# Reshaping a minibinder against a PilZ domain-containing protein

Let us begin with an isoleucine. It sat on a strand of our target, a PilZ domain-containing protein from Gammaproteobacteria, where two helices of an 82-residue minibinder reached it at once. Every structure and every shift in binding described here was computed, and none was checked by measurement.

Here is the target: MYPEQKVENRYFPRIRLSMKVDLIRRGQNIGSAVTQDLSLGGMALELEKPNLIPNDIVLLEVWIHGVVQTLRGFVIYTVKNKSGIMLIGMSKEATRAYFNFLRDMNIPLRMVLDKASH

And here is the starting binder: GKSSSGRKFLLSLIAPDIEYFENLLEFFGLSEEKIEEFRKDFRKKYKEIIKKNKAKKSSPFRIARELLEAMQKIFAKIIAKN

This is the structural model for those sequences.
Amino acid sequence: MYPEQKVENRYFPRIRLSMKVDLIRRGQNIGSAVTQDLSLGGMALELEKPNLIPNDIVLLEVWIHGVVQTLRGFVIYTVKNKSGIMLIGMSKEATRAYFNFLRDMNIPLRMVLDKASH
Amino acid sequence: GKSSSGRKFLLSLIAPDIEYFENLLEFFGLSEEKIEEFRKDFRKKYKEIIKKNKAKKSSPFRIARELLEAMQKIFAKIIAKN
């Protein structure tokens, strides 16, 4: 029996969805990544190259309905080319776009959307 | 000073993240009462986390991570009840 290993506490449902992310640090594109899963609270990334370290803050540029949105992430871990990202404070516009994107993609937000649809 | 950069880092995360979760509660259609519940619950947890980590002399990064996780937990709890 394989021991199950928890990397971090997760409070939001996650869905496997691949989405390209451009990584920005100090105003420069430092490479790209592809999401392995994502949620309202975070993302697991497969990095093009291992350029993120724990406790970094990175900007994440994503295309949502033809518009580039800038999300902000706090790096929780990086192992080889995989990073765990906690989404942190971003503009209200970007927050709304990301929230609506997840809802429109039918990503299961059941733990947080148990109420009737809005 | 260098010691102030850790405090500045913490402040740069906390205020925007409180607003982020307040915006999410609004987008879920929750009342101002529930948003205030989030603020109240986080203020209480903030005091506990700061006191614990001051006694342990934790780094600003550890404190920031713990506060961010507390926000997510409090938010998820409020959403689950509503």
């Amino acid at each position: 029996m394989y021991p199950e290993q928890k990397v971090e506490n997760r409070y939001f449902p996650r869905i496997r969805l691949s989405m390209k992310v451009d990584l920005i640090r100090r105003g420069q594109n430092i490479g790209s990544a592809v999401t392995q899963d994502l949620s309202l609270g975070g993302m697991a990334l497969e990095l093009e190259k291992p350029n993120l370290i724990p406790n970094d803050i990175v900007l994440l540029e994503v295309w949502i309905h033809g518009v580039v949105q800038t999300l902000r992430g706090f790096v929780i871990y990086t192992v080889k080319n995989k990073s765990g990202i906690m989404l942190i404070g971003m503009s209200k516009e970007a927050t709304r776009a990301y929230f609506n994107f997840l809802r429109d993609m039918n990503i299961p937000l059941r733990m947080v959307l148990d109420k009737a649809s809005h | 000073g260098k010691s102030s950069s850790g405090r500045k880092f913490l402040l740069s995360l906390i205020a925007p993240d409180i607003e982020y979760f307040e915006n999410l509660l609004e987008f879920f259609g929750l009342s101002e009462e529930k948003i205030e519940e989030f603020r109240k619950d986080f203020r209480k947890k903030y005091k506990e986390i700061i006191k614990k980590n001051k006694a342990k002399k934790s780094s600003p990064f550890r404190i920031a991570r713990e506060l961010l996780e507390a926000m997510q937990k409090i938010f998820a709890k409020i959403i689950a009840k509503n």

That isoleucine was Ile88. The binder's first helix ran from there past the target's Leu40 to a helix bearing Lys92, Thr95, Arg96 and Phe99. The binder's third helix covered the target's Phe74 and Met86 and extended to Tyr11 and Phe12 in a loop. Each mutant changed the binder alone, and was built from and compared with the best design so far.

## F28R/E69I/K73F

F28R/E69I/K73F was predicted to be severely damaging. In the binder's first helix, Phe28 had rested against the target's Leu40 and Phe99. In the third, Glu69 had grazed the target's Tyr11 and Met86, and Lys73 had leaned on Tyr11. The mutant could not be placed reliably, so we have no new contacts to read. Putting a charge against a greasy patch may have been costly, but any of the changes could have contributed.

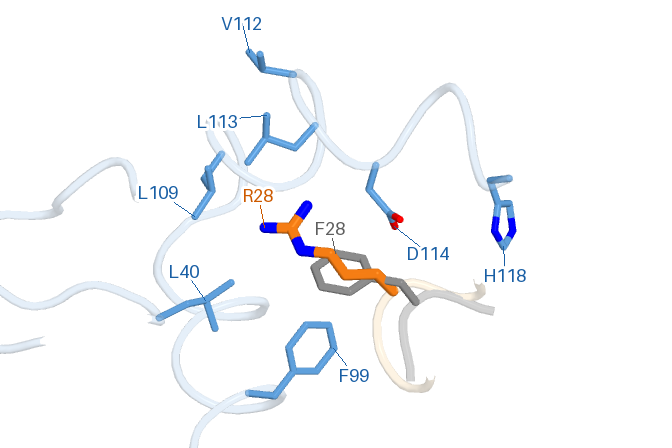
F28R near the target's Leu40, Phe99 and Leu109, with the old side chain gray, the new one orange and target residues blue. Only one of the repeated predictions is pictured each time, with dashes for its possible hydrogen bonds; the text goes by what most predictions agree on, which may be fewer bonds.

## D17S

D17S, on its own, was predicted to be strongly advantageous. Asp17, in the binder's first helix, had pressed on the target's Ile88 and hydrogen-bonded to the backbone of Gly89. Serine only brushed them, but new contacts appeared elsewhere: the binder's Leu13 met Ile88, its Phe21 met Phe12, and its Arg65 hydrogen-bonded to Asn55.

Why might less contact help? A carboxylate is expensive to strip of water, and a smaller, neutral group may have let the helix settle more comfortably. This mutant became the best design so far.

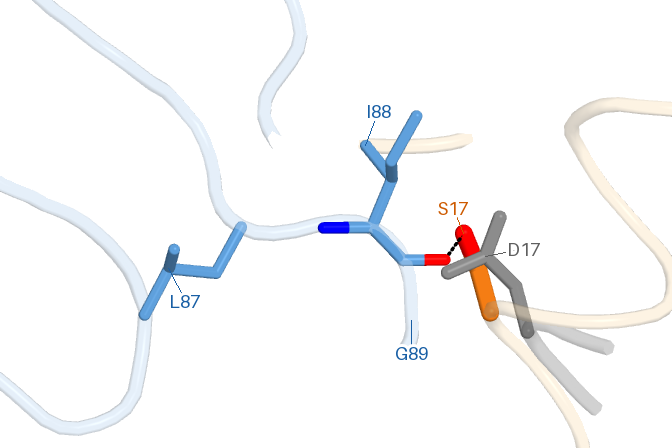
D17S beside the target's Leu87, Ile88 and Gly89.

## F27L/F61Y/E69Q

With F27L/F61Y/E69Q, the prediction was that the changes were tolerated, without a gain. Leu27, in the binder's first helix, kept the phenylalanine's contacts with the target's Thr95, Arg96 and Phe99, though not Lys92. In the third helix, Tyr61 met the target's Asn55 as before, and Gln69 stayed peripheral. These conservative swaps seem to have preserved what mattered, and they were not carried forward.

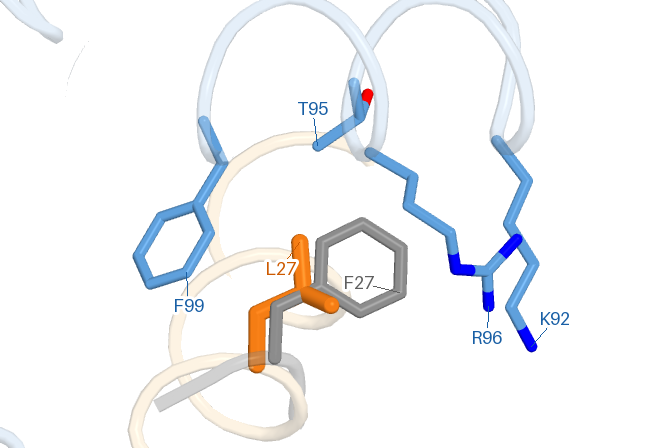
F27L against the target's Lys92, Thr95, Arg96 and Phe99.

## G1S

G1S was predicted to be neutral. Neither glycine nor serine at the binder's tip made lasting contact with the target. The binder's Phe9 did settle onto the target's Ile57, to no evident benefit, and glycine stayed.

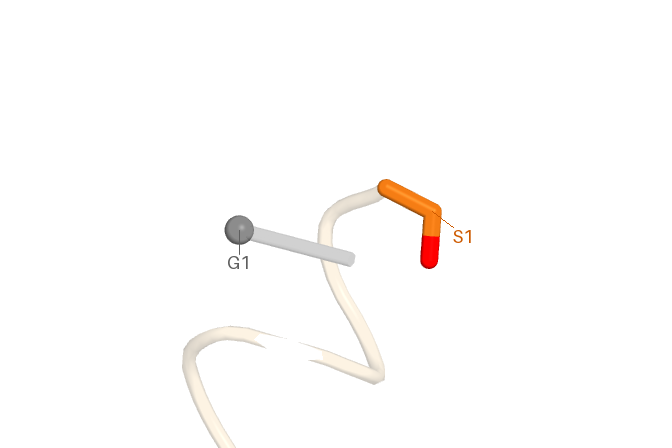
G1S, with the old binder laid onto the new pose and no target residue close enough to draw.

## Y20R/F27I/A80I

For Y20R/F27I/A80I, the predicted effect was heavily damaging. Tyr20, in the binder's first helix, had hydrogen-bonded to the backbone of the target's Leu40 while lying against Met90 and Thr95. Arginine kept that bond and added one to the backbone of Leu87, but left Thr95. Ile27 gave up the target's Lys92, and Ile80, in the third helix, only skimmed its Leu113. The binder's Leu24 and Leu68 also lost Phe99 and Phe74, respectively.

Notice that extra hydrogen bonding did not rescue this mutant. Perhaps a flexible, charged chain was a poor substitute for a ring in a partly nonpolar site.

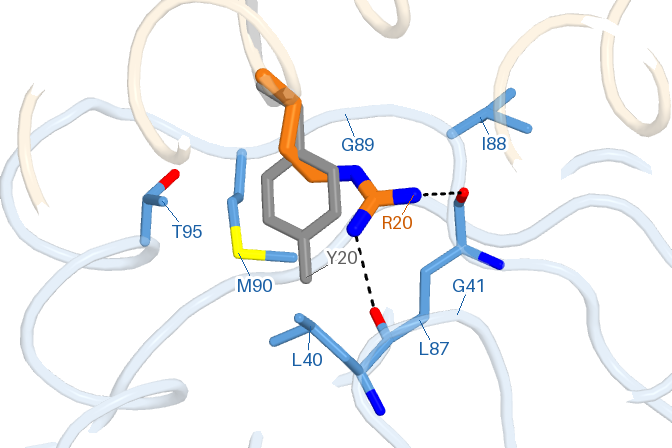
Y20R among the target's Leu40, Leu87, Gly89, Met90 and Thr95.

## L24V/F27I/R65K

L24V/F27I/R65K was predicted to be damaging. In the binder's first helix, the shorter Val24 held the target's Leu40 and Phe99 but no longer reached Thr95. Ile27 again missed Lys92, and the binder's Phe28 slipped off Leu40. In the third helix, Lys65 still lay on the target's Phe74 and Ile76, but without arginine's hydrogen bonds to Asn55 and the Ile76 backbone. Looser packing and lost bonds were both plausible causes, as was the reluctance of beta-branched residues to form helix.

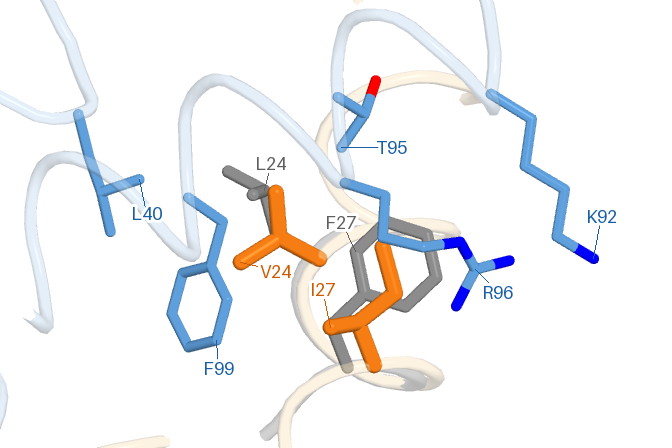
F27I and L24V facing the target's Leu40, Lys92, Thr95, Arg96 and Phe99.

## F28L/F61T/L68M

Next came F28L/F61T/L68M, predicted to be very damaging. The binder's Phe28 had spanned the target's Leu40, Phe99 and Leu109, whereas leucine reached only Phe99. In the third helix, Thr61 still met the target's Asn55, while Met68 kept Met86 and Ile88 but let go of Phe74. Hydrophobic cover thinned on both helices, which probably explained the loss, though we cannot divide the blame.

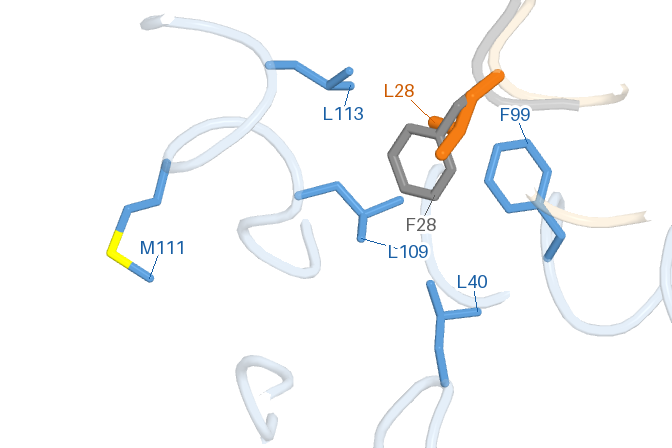
F28L near the target's Leu40, Phe99, Leu109 and Met111.

## F9L/R62E/K77M

The changes in F9L/R62E/K77M were predicted to be tolerated. The binder's Phe9 had only grazed the target's Ile57 and Phe74, and its Lys77 had grazed Leu113; both replacements fell out of contact. Position 62, in the third helix, had no steady partner with either charge. Apparently little was at stake at these margins, and the best design so far stood.

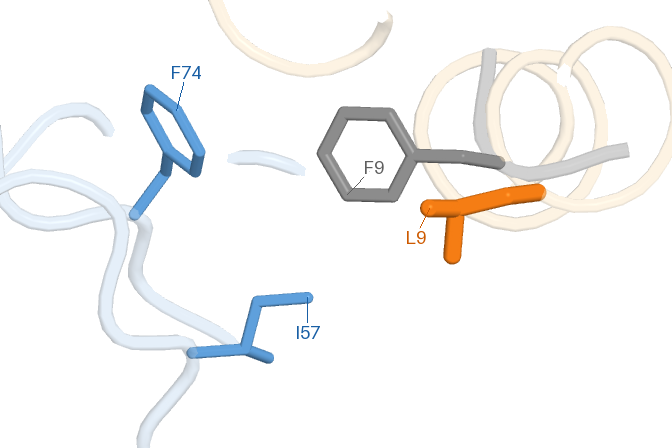
F9L near the target's Ile57 and Phe74.

## S17W/F28L/R65T

A large, damaging effect was predicted for S17W/F28L/R65T. No trustworthy binding arrangement emerged, so we can reason only from the old contacts. Tryptophan put great bulk where the binder's Ser17 had just brushed the target's Ile88 and Gly89. Leucine removed the ring from the Leu40 and Phe99 patch, and threonine was probably too short for Arg65's hydrogen bonds.

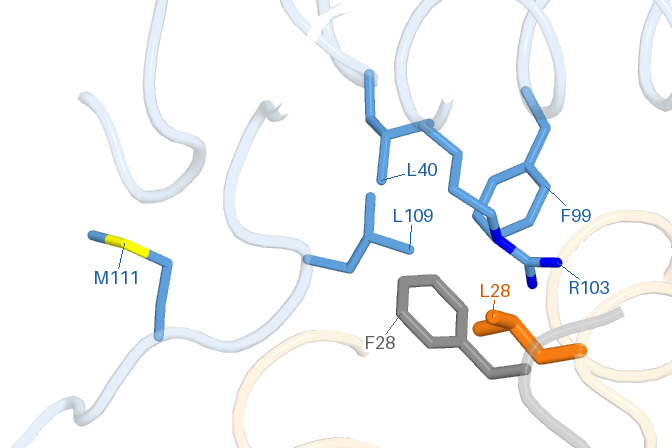
F28L with the target's Leu40, Phe99, Arg103, Leu109 and Met111.

## P16Q/E26Q/E69L

P16Q/E26Q/E69L came out as damaging in the prediction. In the binder's first helix, Gln16 hydrogen-bonded to the target's Arg72, which proline had scarcely reached, and Gln26 traded a salt bridge with Lys92 for a hydrogen bond. In the third helix, Leu69 rested on the target's Val7 and Tyr11, where glutamate had made only glancing contacts. This looked like a richer interface, so the contacts do not explain the result.

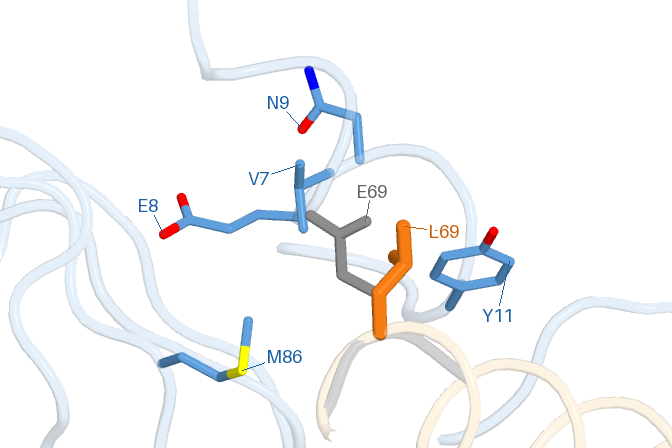
E69L beside the target's Val7, Glu8, Asn9, Tyr11 and Met86.

## F27H

F27H was predicted to be tolerated. The smaller, more polar ring kept the target's Arg96 and Phe99 and released Lys92 and Thr95, while the binder's Asn23 picked up Thr95. Because this change came alone, we can infer that this spot on the first helix did not need phenylalanine. With no gain, histidine was not kept.

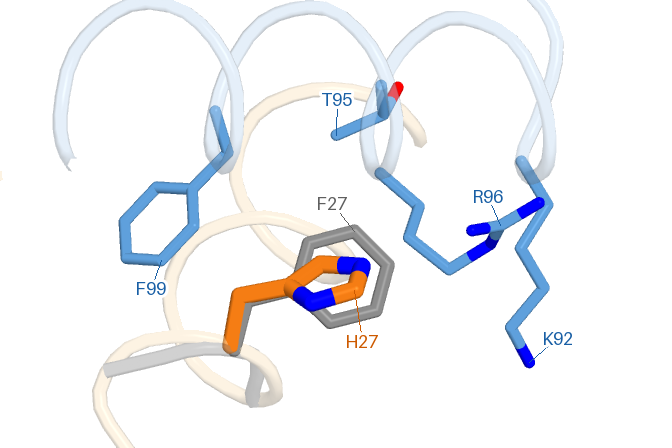
F27H against the target's Lys92, Thr95, Arg96 and Phe99.

## S17Y/Y20D/E26W

S17Y/Y20D/E26W was predicted to be deeply damaging, and its position on the target was uncertain. All three changes lay in the binder's first helix. Tyrosine may have crowded the target's Ile88 and Gly89. Aspartate replaced the ring that had lain on Met90 and Thr95 with a short, charged group, and tryptophan could not pair with Lys92 as glutamate had.

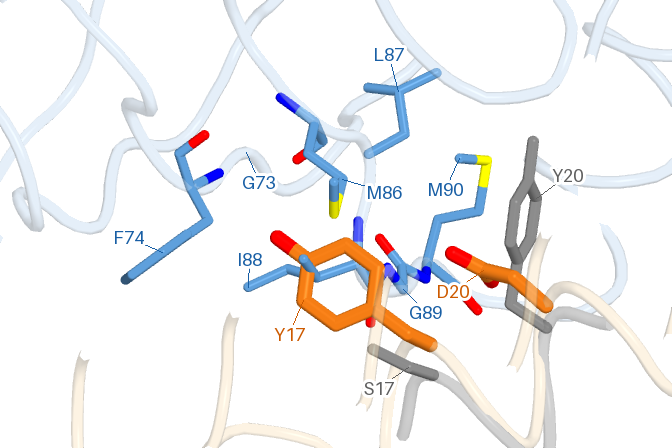
Y20D and S17Y near the target's Met86, Leu87, Ile88, Gly89 and Met90, with the mutant laid onto the earlier design's pose.

## E26L

On its own, E26L was predicted to be tolerated. The binder's salt bridge to the target's Lys92 vanished, and leucine made only passing contact there. Exposed ion pairs often earn little because water competes for both partners, and that may have applied here. Glutamate was retained.

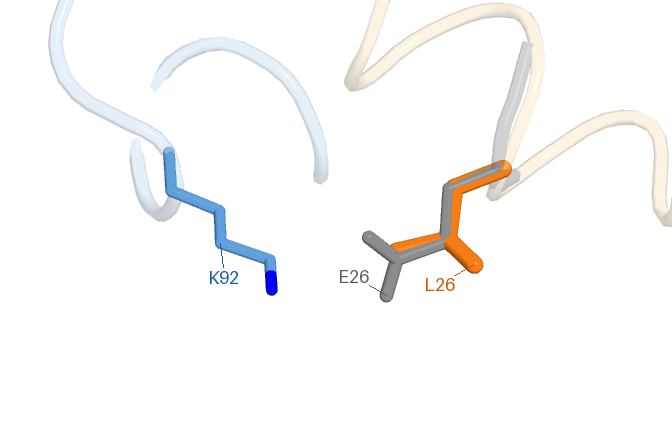
E26L next to the target's Lys92.

## F75Y/A76S/K77R

At the far end of the binder's third helix, F75Y/A76S/K77R was predicted to be damaging. Tyr75 still met the target's Phe12, but Ser76 kept only Tyr11, losing alanine's contact with Met111. Arg77 lost a faint touch on Leu113. The binder's Leu24 and Lys73 also came away from Phe99 and Tyr11, respectively. The added hydroxyls may have suited this largely nonpolar surface poorly.

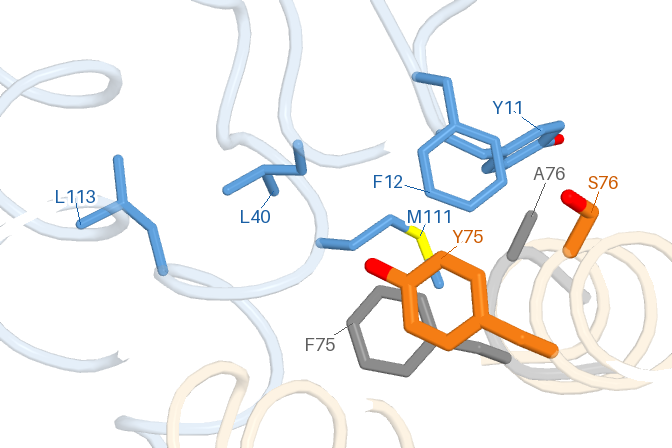
A76S and F75Y near the target's Tyr11, Phe12, Leu40, Met111 and Leu113.

## F21H/F27L/I79V

For F21H/F27L/I79V, the prediction was advantageous. In the binder's first helix, His21 largely withdrew from the target's Phe12, and Leu27 held Thr95, Arg96 and Phe99. In the third, Val79 nestled against the target's Met111, which isoleucine had only brushed. The binder's Phe9 also gained Ile57. Slightly smaller side chains may have let the surfaces seat better, though no single change can take the credit. All three went into the new best design so far.

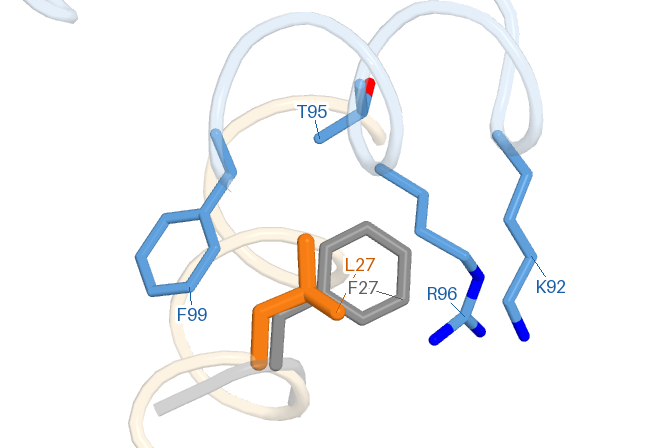
F27L alongside the target's Lys92, Thr95, Arg96 and Phe99.

## F9Y

F9Y was predicted to leave binding much as it was. Early in the binder's first helix, the ring exchanged packing on the target's Ile57 for a hydrogen bond to the backbone of Asn55. That seemed an even trade, and phenylalanine stayed.

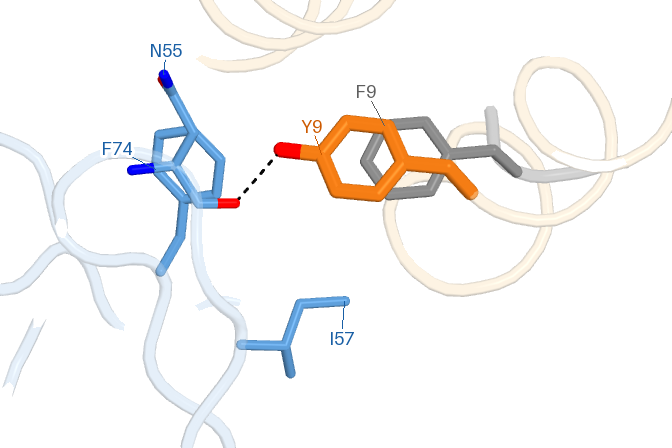
F9Y near the target's Asn55, Ile57 and Phe74.

## L13F/P16E/D41N

L13F/P16E/D41N was predicted to be tolerated, with no net gain. In the binder's first helix, Phe13 covered the target's Ile57, Phe74 and Ile88 just as leucine had, and Glu16 formed a salt bridge with Arg72, which proline had hardly touched. Position 41, in the second helix, remained away from the interface. Meanwhile the binder's Arg65 lost its hydrogen bonds, and Ser17 lost a main-chain bond to the target's Ile88. Gains and losses may have cancelled, and the mutant was set aside.

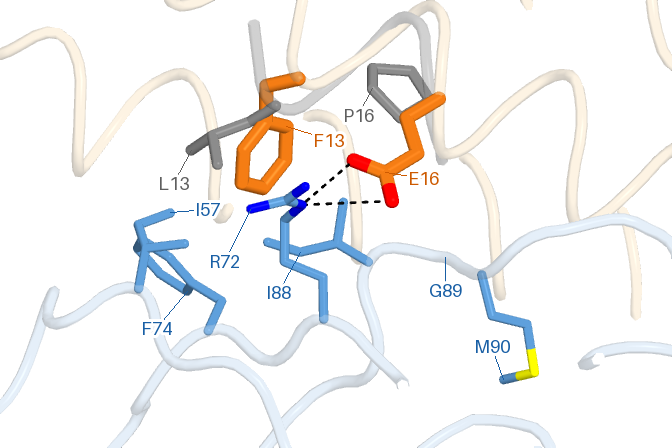
L13F and P16E beside the target's Ile57, Arg72, Phe74, Ile88 and Gly89.

## P16E/I18V/A64L

P16E/I18V/A64L was predicted to be advantageous. The binder's Glu16 again paired with the target's Arg72, and position 18 made no steady contact before or after. In the third helix, Leu64 reached the target's Phe74, which alanine had not. The binder's Glu69 gained Met86, although Leu13 left Ile57 and Phe74, and Ser17's main chain lost its bond to Ile88.

Since Glu16 had already appeared in a neutral mutant, it is tempting to credit Leu64, but that change was never tried alone. All three were kept.

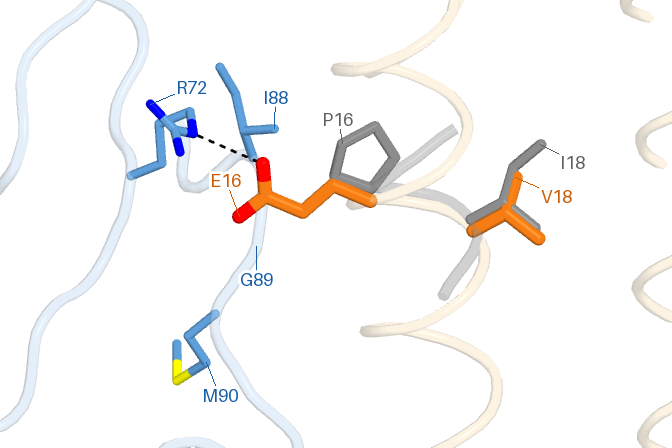
P16E and I18V near the target's Arg72, Ile88, Gly89 and Met90.

## The resulting design

That last mutant was the best overall, combining P16E/D17S/I18V/F21H/F27L/A64L/I79V. Its interface was modelled with confidence, and its predicted binding was far better than that of the starting binder.

Here is its sequence: GKSSSGRKFLLSLIAESVEYHENLLELFGLSEEKIEEFRKDFRKKYKEIIKKNKAKKSSPFRILRELLEAMQKIFAKIVAKN

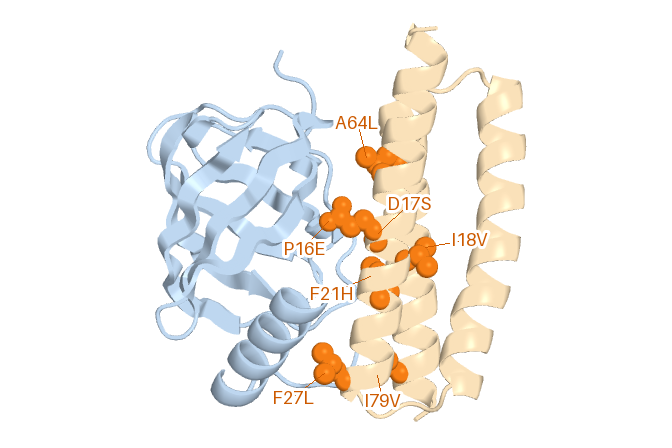
The whole final complex, with the target pale blue, the binder pale orange and side chains that differ from the start as orange spheres.

## What this target wants from a binder

On the binder's first helix, the predictions favor a small, neutral residue at position 17, facing the target's Ile88 and Gly89. Serine in place of aspartate was the one gain traced to a single change. They also favor keeping Tyr20, with its hydrogen bond to the target's Leu40 backbone, and the full hydrophobic bulk of Leu24 and Phe28 over Leu40 and Phe99. Glu16 offers a complementary charge to the target's Arg72.

On the third helix, they favor Leu64 and Leu68 over the target's Phe74, with Arg65 lying across Phe74 and Ile76. Phe75, Ala76 and Val79 provide nonpolar cover for the target's Phe12 and Met111. The binder's Gln72, which hydrogen-bonded to the target's Gly41 backbone, was never varied. Binder positions 9, 26 and 27 appear to allow some freedom.

What the predictions disfavor comes from combined changes and is less certain: large rings at binder position 17, charges at 20 or 28, smaller side chains at 24 or 28, and added hydroxyls at 75 and 76. Overall, they favor well-fitted hydrophobic packing over simply adding polar bonds.